Q: The target is the bacterial transcription elongation factor GreA: MDKYKKVKFTAEGFERVSAELQELIEVKRPEVIAAVAEARSHGDLRENAAYDVARQDQAMLEKRITELEETLRNAEIMDDGDSDTSIVGMGRTVTVDFDGDEEVYKIVGPAEAQPMKNEISEESPIGSQMKGRRVGDVFTVETPGGPAQITIKSIT

The starting design is a 64-residue minibinder: SGKPRIGFNIYVFTSSAKLMKAKGASDEELREFYKEFRAYLIENGASEKALEEQKQEFLKVIAQ

Structure prediction before any mutation:
Amino acid sequence: MDKYKKVKFTAEGFERVSAELQELIEVKRPEVIAAVAEARSHGDLRENAAYDVARQDQAMLEKRITELEETLRNAEIMDDGDSDTSIVGMGRTVTVDFDGDEEVYKIVGPAEAQPMKNEISEESPIGSQMKGRRVGDVFTVETPGGPAQITIKSIT
Amino acid sequence: SGKPRIGFNIYVFTSSAKLMKAKGASDEELREFYKEFRAYLIENGASEKALEEQKQEFLKVIAQ
Repeated sequence: MDKYKKVKFTAEGFERVSAELQELIEVKRPEVIAAVAEARSHGDLRENAAYDVARQDQAMLEKRITELEETLRNAEIMDDGDSDTSIVGMGRTVTVDFDGDEEVYKIVGPAEAQPMKNEISEESPIGSQMKGRRVGDVFTVETPGGPAQITIKSIT
Repeated sequence: SGKPRIGFNIYVFTSSAKLMKAKGASDEELREFYKEFRAYLIENGASEKALEEQKQEFLKVIAQ
């Protein structure tokens, strides 16, 4: 990731990711440090395996903290107070029709996306296909079952 | 309706997984996302056929 590239956030997403980073630093990091120390104090093979797992957990945690720190350092919070609501874009909630079925998604930045909570990244294949579209626009996506049609039903 | 559209959600999974890989996610991170999304699909009534479709999409993402 280019360390000087801005990372787009909704205001809500920035606050949530910032709170996640704070929890990792203030709660998870001390827990992981303690787990490593605990595992090191034992001397059998099972405890050596626990030490290896604890050190892996520590490495993964530190990687995540570093990634979030850099992401938040480069954050660009998108203000949508006066934004044109006729176009799909950051912060908009979009209702789509997918082969006759309706679904509702919010378009958000890449670092805050939560697909299972109906928040998809504007940088994802589906998000990028919807970006800039208007209500009534129809486009086709490639799915495992073949081409499928998406219609933009509403933008709010 | 209270249930997500399974077909569209498989496409959303695939789209998200492709982005994660493009951003440098490891195979381990991708597998964790796959398992989490699979549980979400099961919770929302995905058929065995739909879960197999998700699996095949995941294997394609891992392979390339």

How does it sit on the target?

A: Every structure here is a computed model, and every outcome is a prediction rather than a measurement. The binder's first helix lays Phe8, Tyr11, Val12 and Ser15 across a largely nonpolar surface that includes target Phe98, Tyr105, Ile126 and Val141. In the preceding loop, binder Arg5 meets target Asp101 and Glu103. The second helix covers target Pro115 and Met116, and the third reaches target Pro144. This design is the reference until a variant outranks it.

Q: The first trial is Y40W. What happens?

A: The ranking hardly moves, so Tyr40 stays. Either ring at this second-helix position rests against target Met116. Binder Phe8 picks up a contact with target Ile150, but the larger indole itself finds no new partner.

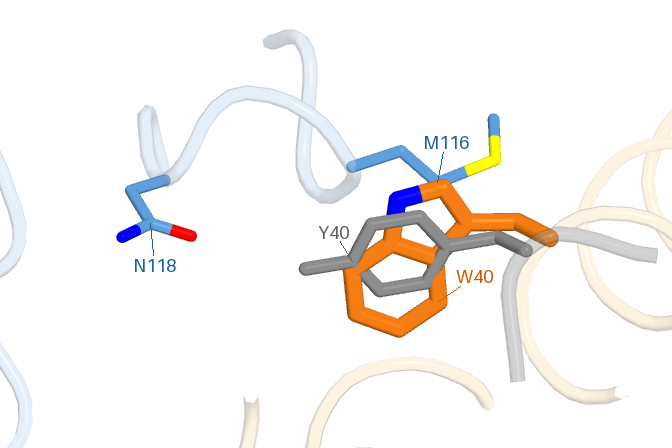
Y40W beside target Met116 and Asn118, with the old side chain gray, the new one orange and target residues blue. Only one of the repeated predictions is pictured each time, with dashes for its possible hydrogen bonds; the text follows the consensus of the predictions, so the two can differ.

Q: What about V12M, in the first helix?

A: Predicted affinity falls sharply, and Val12 is retained. Valine sits against target Tyr105, whereas the methionine variant cannot be placed reliably on the target. A long side chain may not fit where the compact one does, though that is an inference.

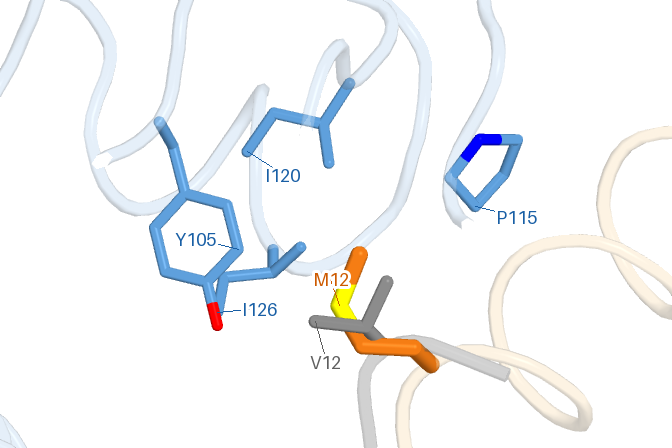
V12M among target Tyr105, Pro115, Ile120 and Ile126.

Q: And Y11F, next door?

A: It ranks level with the reference and is not adopted. Phenylalanine keeps tyrosine's contacts with target Ile126, Val141 and Thr143 and adds Pro144, which suggests that the hydroxyl contributes little.

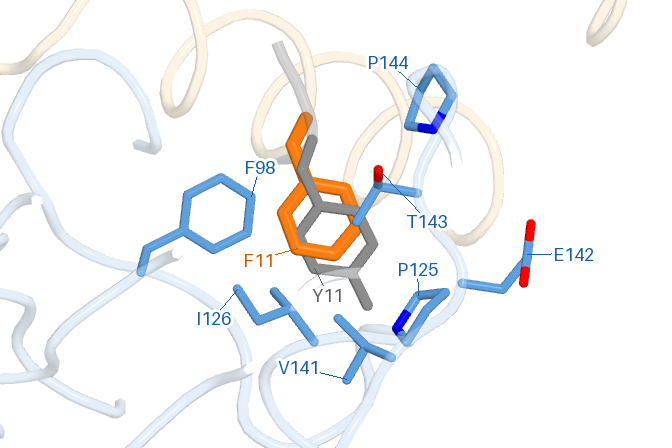
Y11F near target Ile126, Val141, Thr143 and Pro144.

Q: How does the loop substitution R5N fare?

A: It ranks far higher and becomes the reference. Arginine forms a salt bridge with target Asp101 and a backbone hydrogen bond to Glu103. Asparagine preserves the backbone bond, replaces the salt bridge with a hydrogen bond and also lies against target Phe98. Elsewhere, binder Phe33 gains contact with target Met116. A short polar side chain plausibly seats the loop more snugly, with less flexibility to lose on binding.

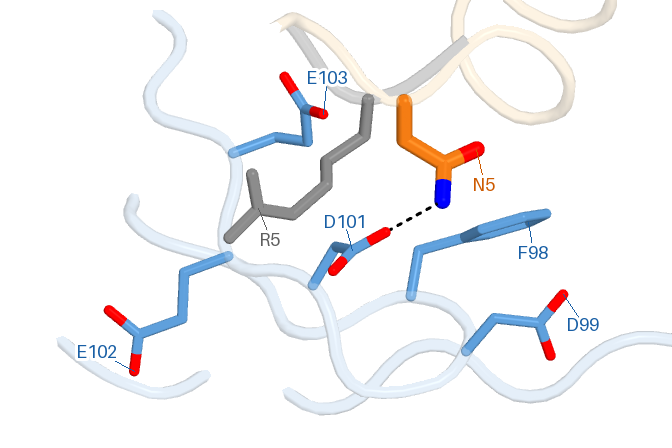
R5N beside target Phe98, Asp101 and Glu103.

Q: With Asn5 in place, what does E28M do?

A: Predicted binding is essentially unchanged, so Glu28 remains. Both side chains touch target Met60 from the second helix, and making that contact nonpolar brings no evident benefit.

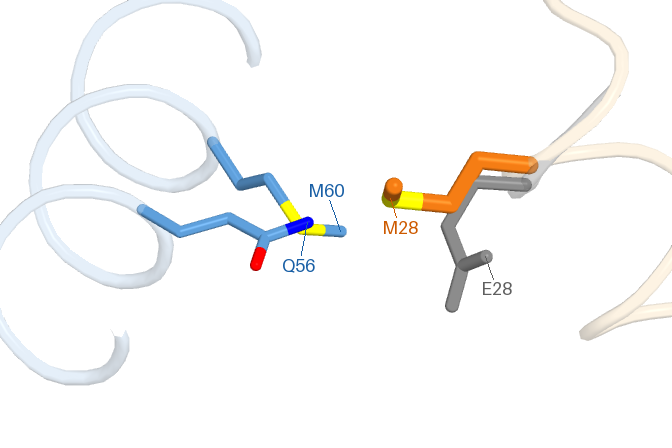
E28M near target Gln56 and Met60.

Q: How does V12L compare?

A: It underperforms in silico and is dropped. Leucine reaches beyond target Tyr105 to Pro115 and Ile120, and binder Tyr11 gains target Thr143. However, binder Asn9 loses its hydrogen bond to target Tyr105, while binder Phe8 and Phe33 lose target Val96 and Met116, respectively. The extra bulk seems to make local contacts at the expense of the surrounding fit.

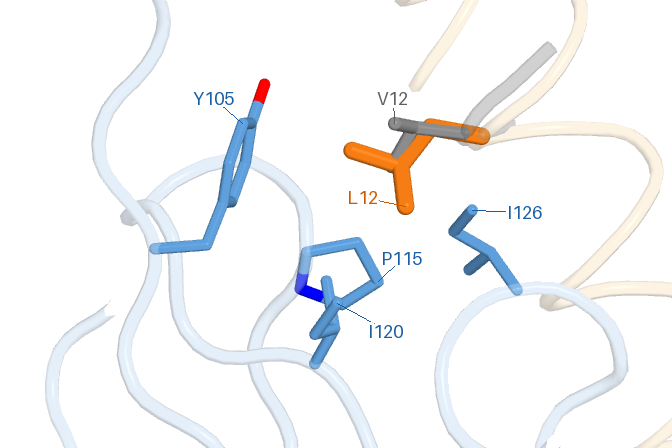
V12L among target Tyr105, Pro115, Ile120 and Ile126.

Q: What if Y11F is combined with S15T?

A: The pair is computed to be strongly unfavorable, and neither is kept. In the reference, binder Tyr11 touches target Ile126 and Val141, while binder Ser15 nestles against target Pro125 and Ile126 and hydrogen-bonds to the latter's backbone. The variant has no dependable bound arrangement. Since Y11F alone is neutral in the starting design, suspicion falls on threonine, whose added methyl group could crowd that close approach.

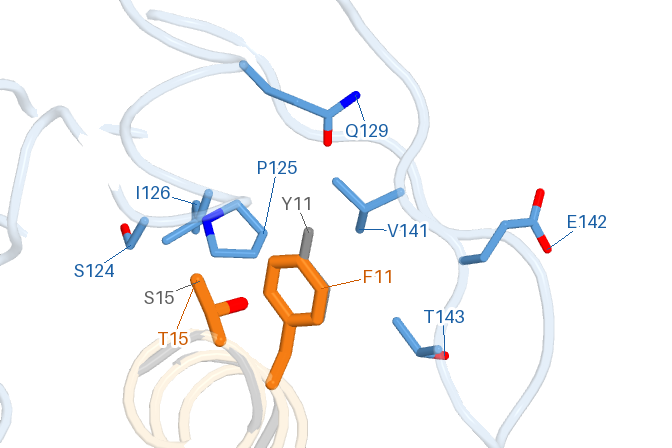
Y11F and S15T laid onto the reference's pose, near target Pro125, Ile126 and Val141.

Q: What comes of P4K together with V12F?

A: This variant ranks far lower and is set aside. Binder Pro4, in the loop, only grazes target Glu103, and binder Val12 meets target Tyr105. The model is too uncertain to assign contacts to their replacements. An oversized ring at position 12 would fit the methionine and leucine results, but losing proline's rigidity could also matter.

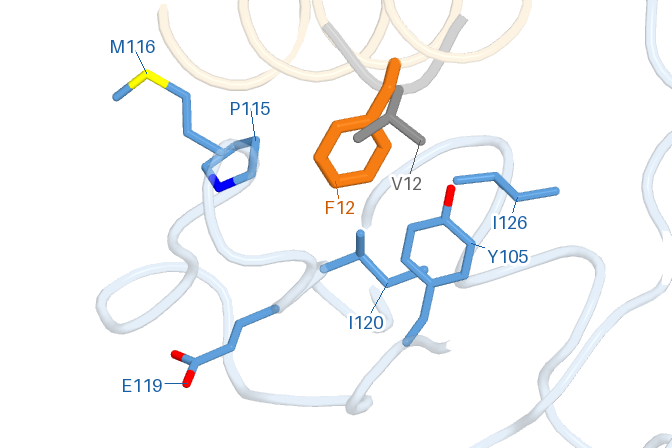
V12F among target Tyr105, Pro115, Met116 and Ile120.

Q: And N5Q with K23A?

A: Together they are predicted to weaken binding greatly, so the reference stands. Glutamine lengthens the side chain that hydrogen-bonds to target Asp101. Alanine removes a first-helix salt bridge to target Glu123, along with a possible repulsion from target Lys5. No trustworthy complex emerges, and the two effects cannot be separated here.

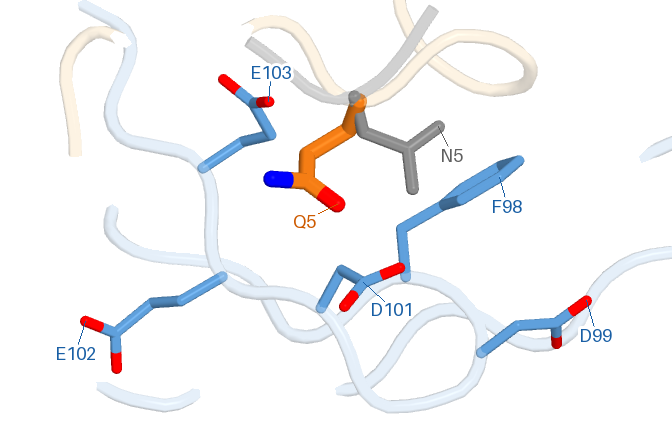
N5Q beside target Phe98, Asp101 and Glu103.

Q: What does N9L do in the first helix?

A: Predicted affinity rises, and Leu9 joins the reference. Asparagine's hydrogen bond to target Tyr105 disappears and leucine only brushes that ring, so the local contacts do not explain the gain. Binder Tyr40 does acquire a hydrogen bond to the backbone of target Met116. Leucine also favors helices more than asparagine does, which may steady this segment.

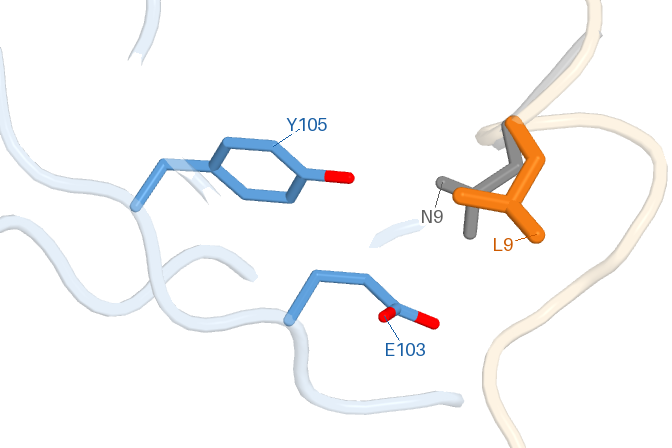
N9L near target Glu103 and Tyr105.

Q: How about F8R?

A: It underperforms badly in silico, and Phe8 stays. The phenyl ring lies among target Phe98, Glu103, Tyr105 and Ile126. Arginine forms a salt bridge with target Asp101 and a hydrogen bond to the Phe98 backbone, but gives up Tyr105 and Ile126. Binder Asn5 also loses packing and its backbone bond to target Glu103. The new polar bonds, even with added contacts from binder Tyr11 and Phe37, apparently cannot replace a ring in this hydrophobic site.

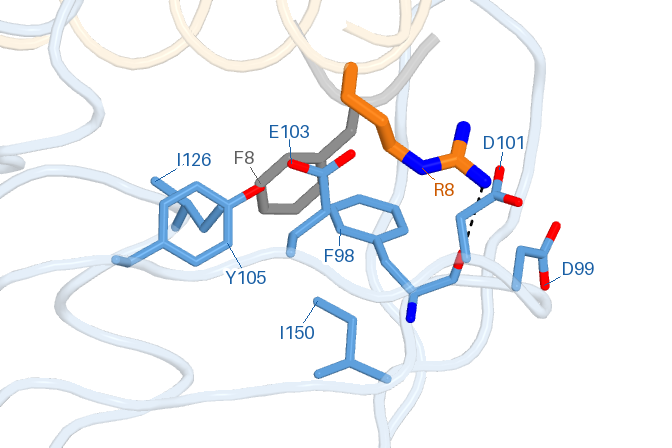
F8R among target Phe98, Asp101, Tyr105 and Ile126.

Q: What is the result of G7L plus K23N?

A: The pair ranks about the same and is not carried forward. Leucine settles against target Phe98, which glycine scarcely reaches, while asparagine loses the salt bridge to target Glu123 and removes the charge near target Lys5. These effects may each be small, or they may cancel.

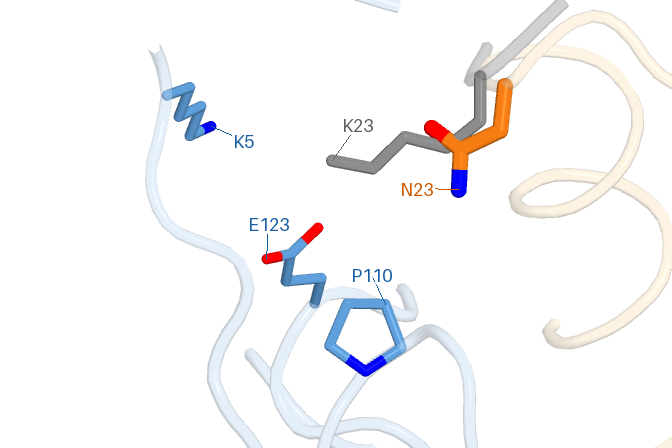
K23N near target Lys5, Pro110 and Glu123.

Q: And G7W on its own?

A: It is computed to be neutral, leaving Gly7 in place. Tryptophan extends from the first helix to target Phe98 and Pro144, far more contact than glycine offers. There appears to be room here, but little reward for filling it.

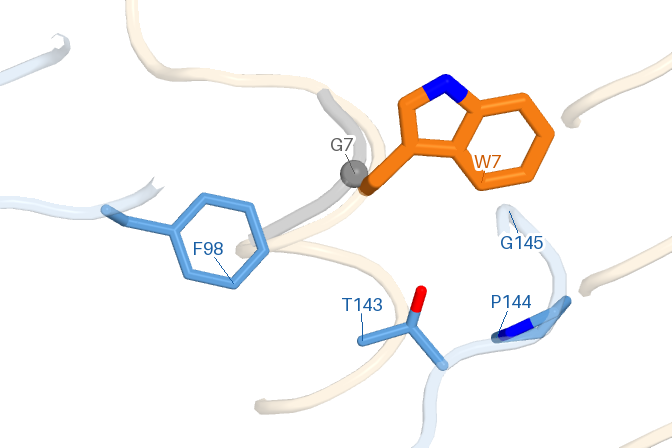
G7W beside target Phe98 and Pro144.

Q: What happens with Y11V and K18E, both in the first helix?

A: The pair outperforms the reference in silico, and both are carried forward. Valine keeps tyrosine's contact with target Val141 but loses Ile126, while glutamate touches target Pro125 as lysine does. Binder Phe8 now reaches target Ile150, and binder Val12 reaches target Ile120. A smaller residue at position 11 may let the helix settle closer, although this trial isolates neither substitution.

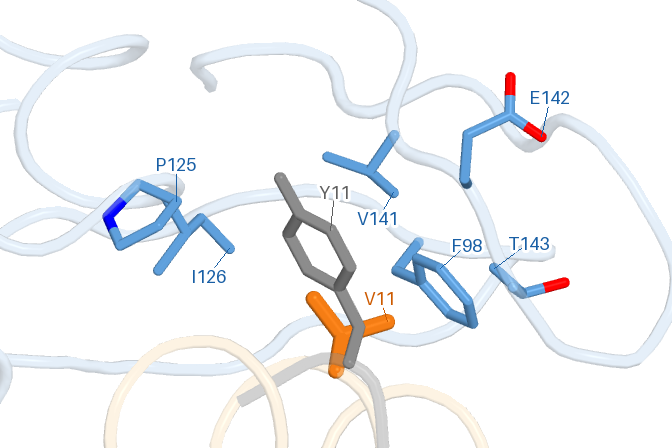
Y11V near target Phe98, Ile126 and Val141.

Q: From there, what does E18Y change?

A: Predicted affinity holds steady, and Glu18 remains. Tyrosine only skims target Pro125, where glutamate makes fuller contact, so the negative charge seems dispensable.

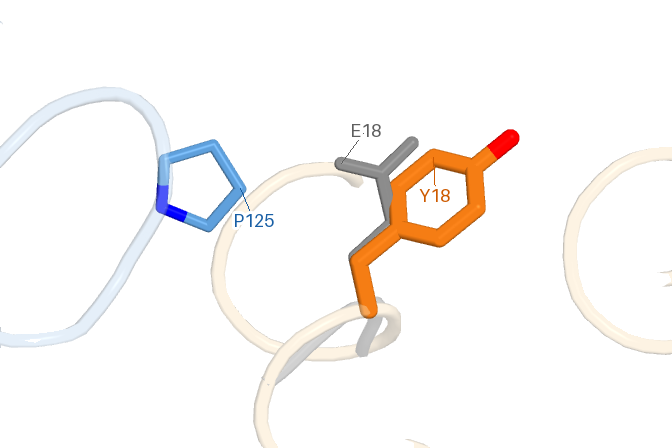
E18Y beside target Pro125.

Q: How do E28Q and E57I fare together?

A: They leave the ranking much as it is, and neither is adopted. Binder Glu28 has no consistent partner in this reference, and glutamine barely reaches target Met60. In the third helix, isoleucine meets target Pro144 just as glutamate does. Binder Val11 gains target Phe98 while binder Glu18 loses target Pro125, with no apparent net effect.

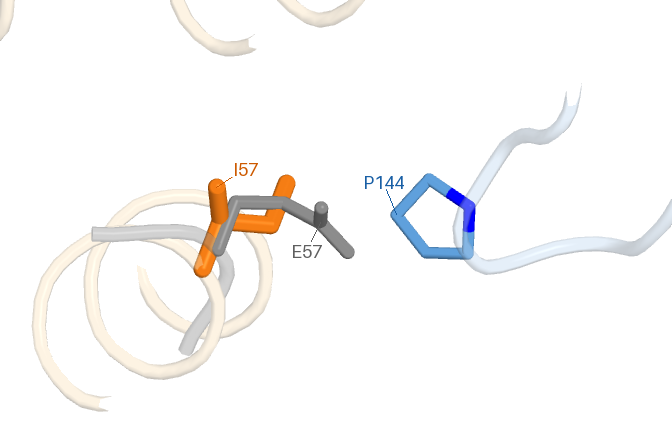
E57I beside target Pro144.

Q: What about E29S, in the second helix?

A: There is no appreciable change in predicted binding, so Glu29 stays. Glutamate forms a salt bridge with target Lys63 but also lies near the like-charged target Glu67. Serine engages neither, so an attraction and a repulsion may be lost together.

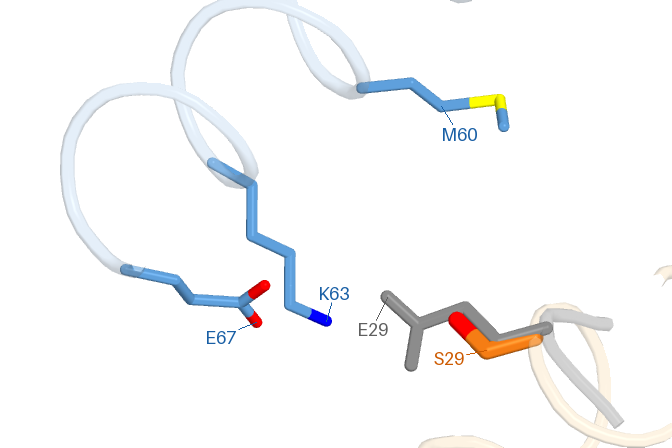
E29S near target Met60, Lys63 and Glu67.

Q: And the charge reversal E18R?

A: It ranks alongside the reference, which is unchanged. Arginine rests on target Pro125 as glutamate does. With acidic, aromatic and basic residues all comparable here, Y11V looks the likelier source of the earlier paired gain.

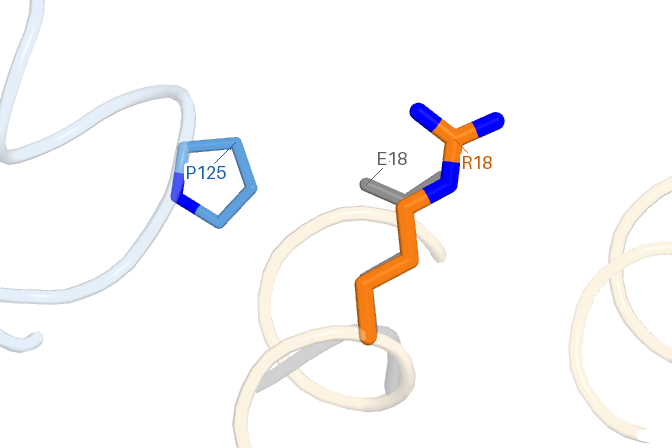
E18R beside target Pro125.

Q: What does S15Y do?

A: Predicted affinity falls steeply, and Ser15 is retained. Tyrosine still touches target Pro125 and Ile126 and adds Val141, but its hydrogen bond goes to the backbone of Glu142 instead of Ile126. Binder Val12 loses target Ile120, and binder Glu18 loses target Pro125. The large ring probably props the helix away from a surface that serine approaches closely.

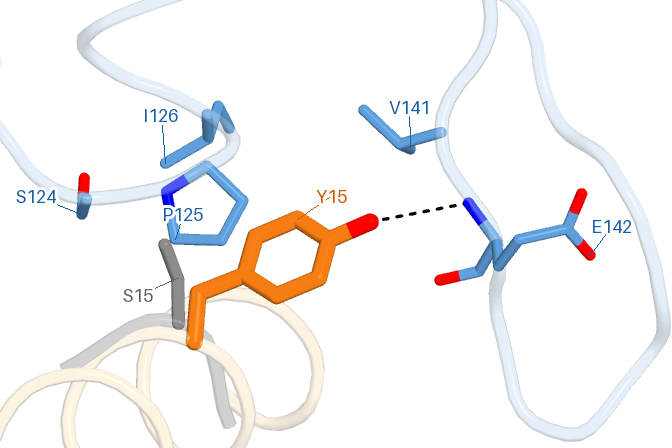
S15Y among target Pro125, Ile126, Val141 and Glu142.

Q: Which design ranks highest overall?

A: The reference carrying R5N, N9L, Y11V and K18E. It ranks far above the start, and its interface is modelled with confidence.

Its sequence is: SGKPNIGFLIVVFTSSAELMKAKGASDEELREFYKEFRAYLIENGASEKALEEQKQEFLKVIAQ

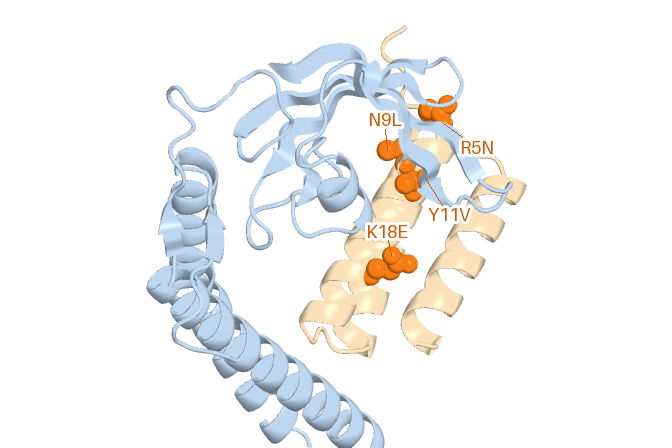
The whole final complex, with the target pale blue, the binder pale orange and the side chains that differ from the start as orange spheres.

Q: What does this target want from a binder?

A: The predictions favor a closely seated first helix. Binder position 8 suits an aromatic ring among target Phe98, Tyr105 and Ile126. Position 12 suits a compact valine against target Tyr105, and position 15 a small serine that can hydrogen-bond to the backbone of target Ile126. In the loop, asparagine at position 5 is much preferred to arginine beside target Asp101. Leucine is favored at position 9, and probably a small nonpolar residue at 11. Binder Phe33, Phe37 and Tyr40 supply aromatic cover for target Pro115 and Met116, though only position 40 is varied.

Binder positions 7, 18, 28, 29 and 57 accept the substitutions tried with little computed effect. The predictions argue against extra bulk at 12 or 15 and against arginine at 8. At those sites, new contacts can come at the cost of the neighbors' fit, so a substitution is best judged across the whole interface.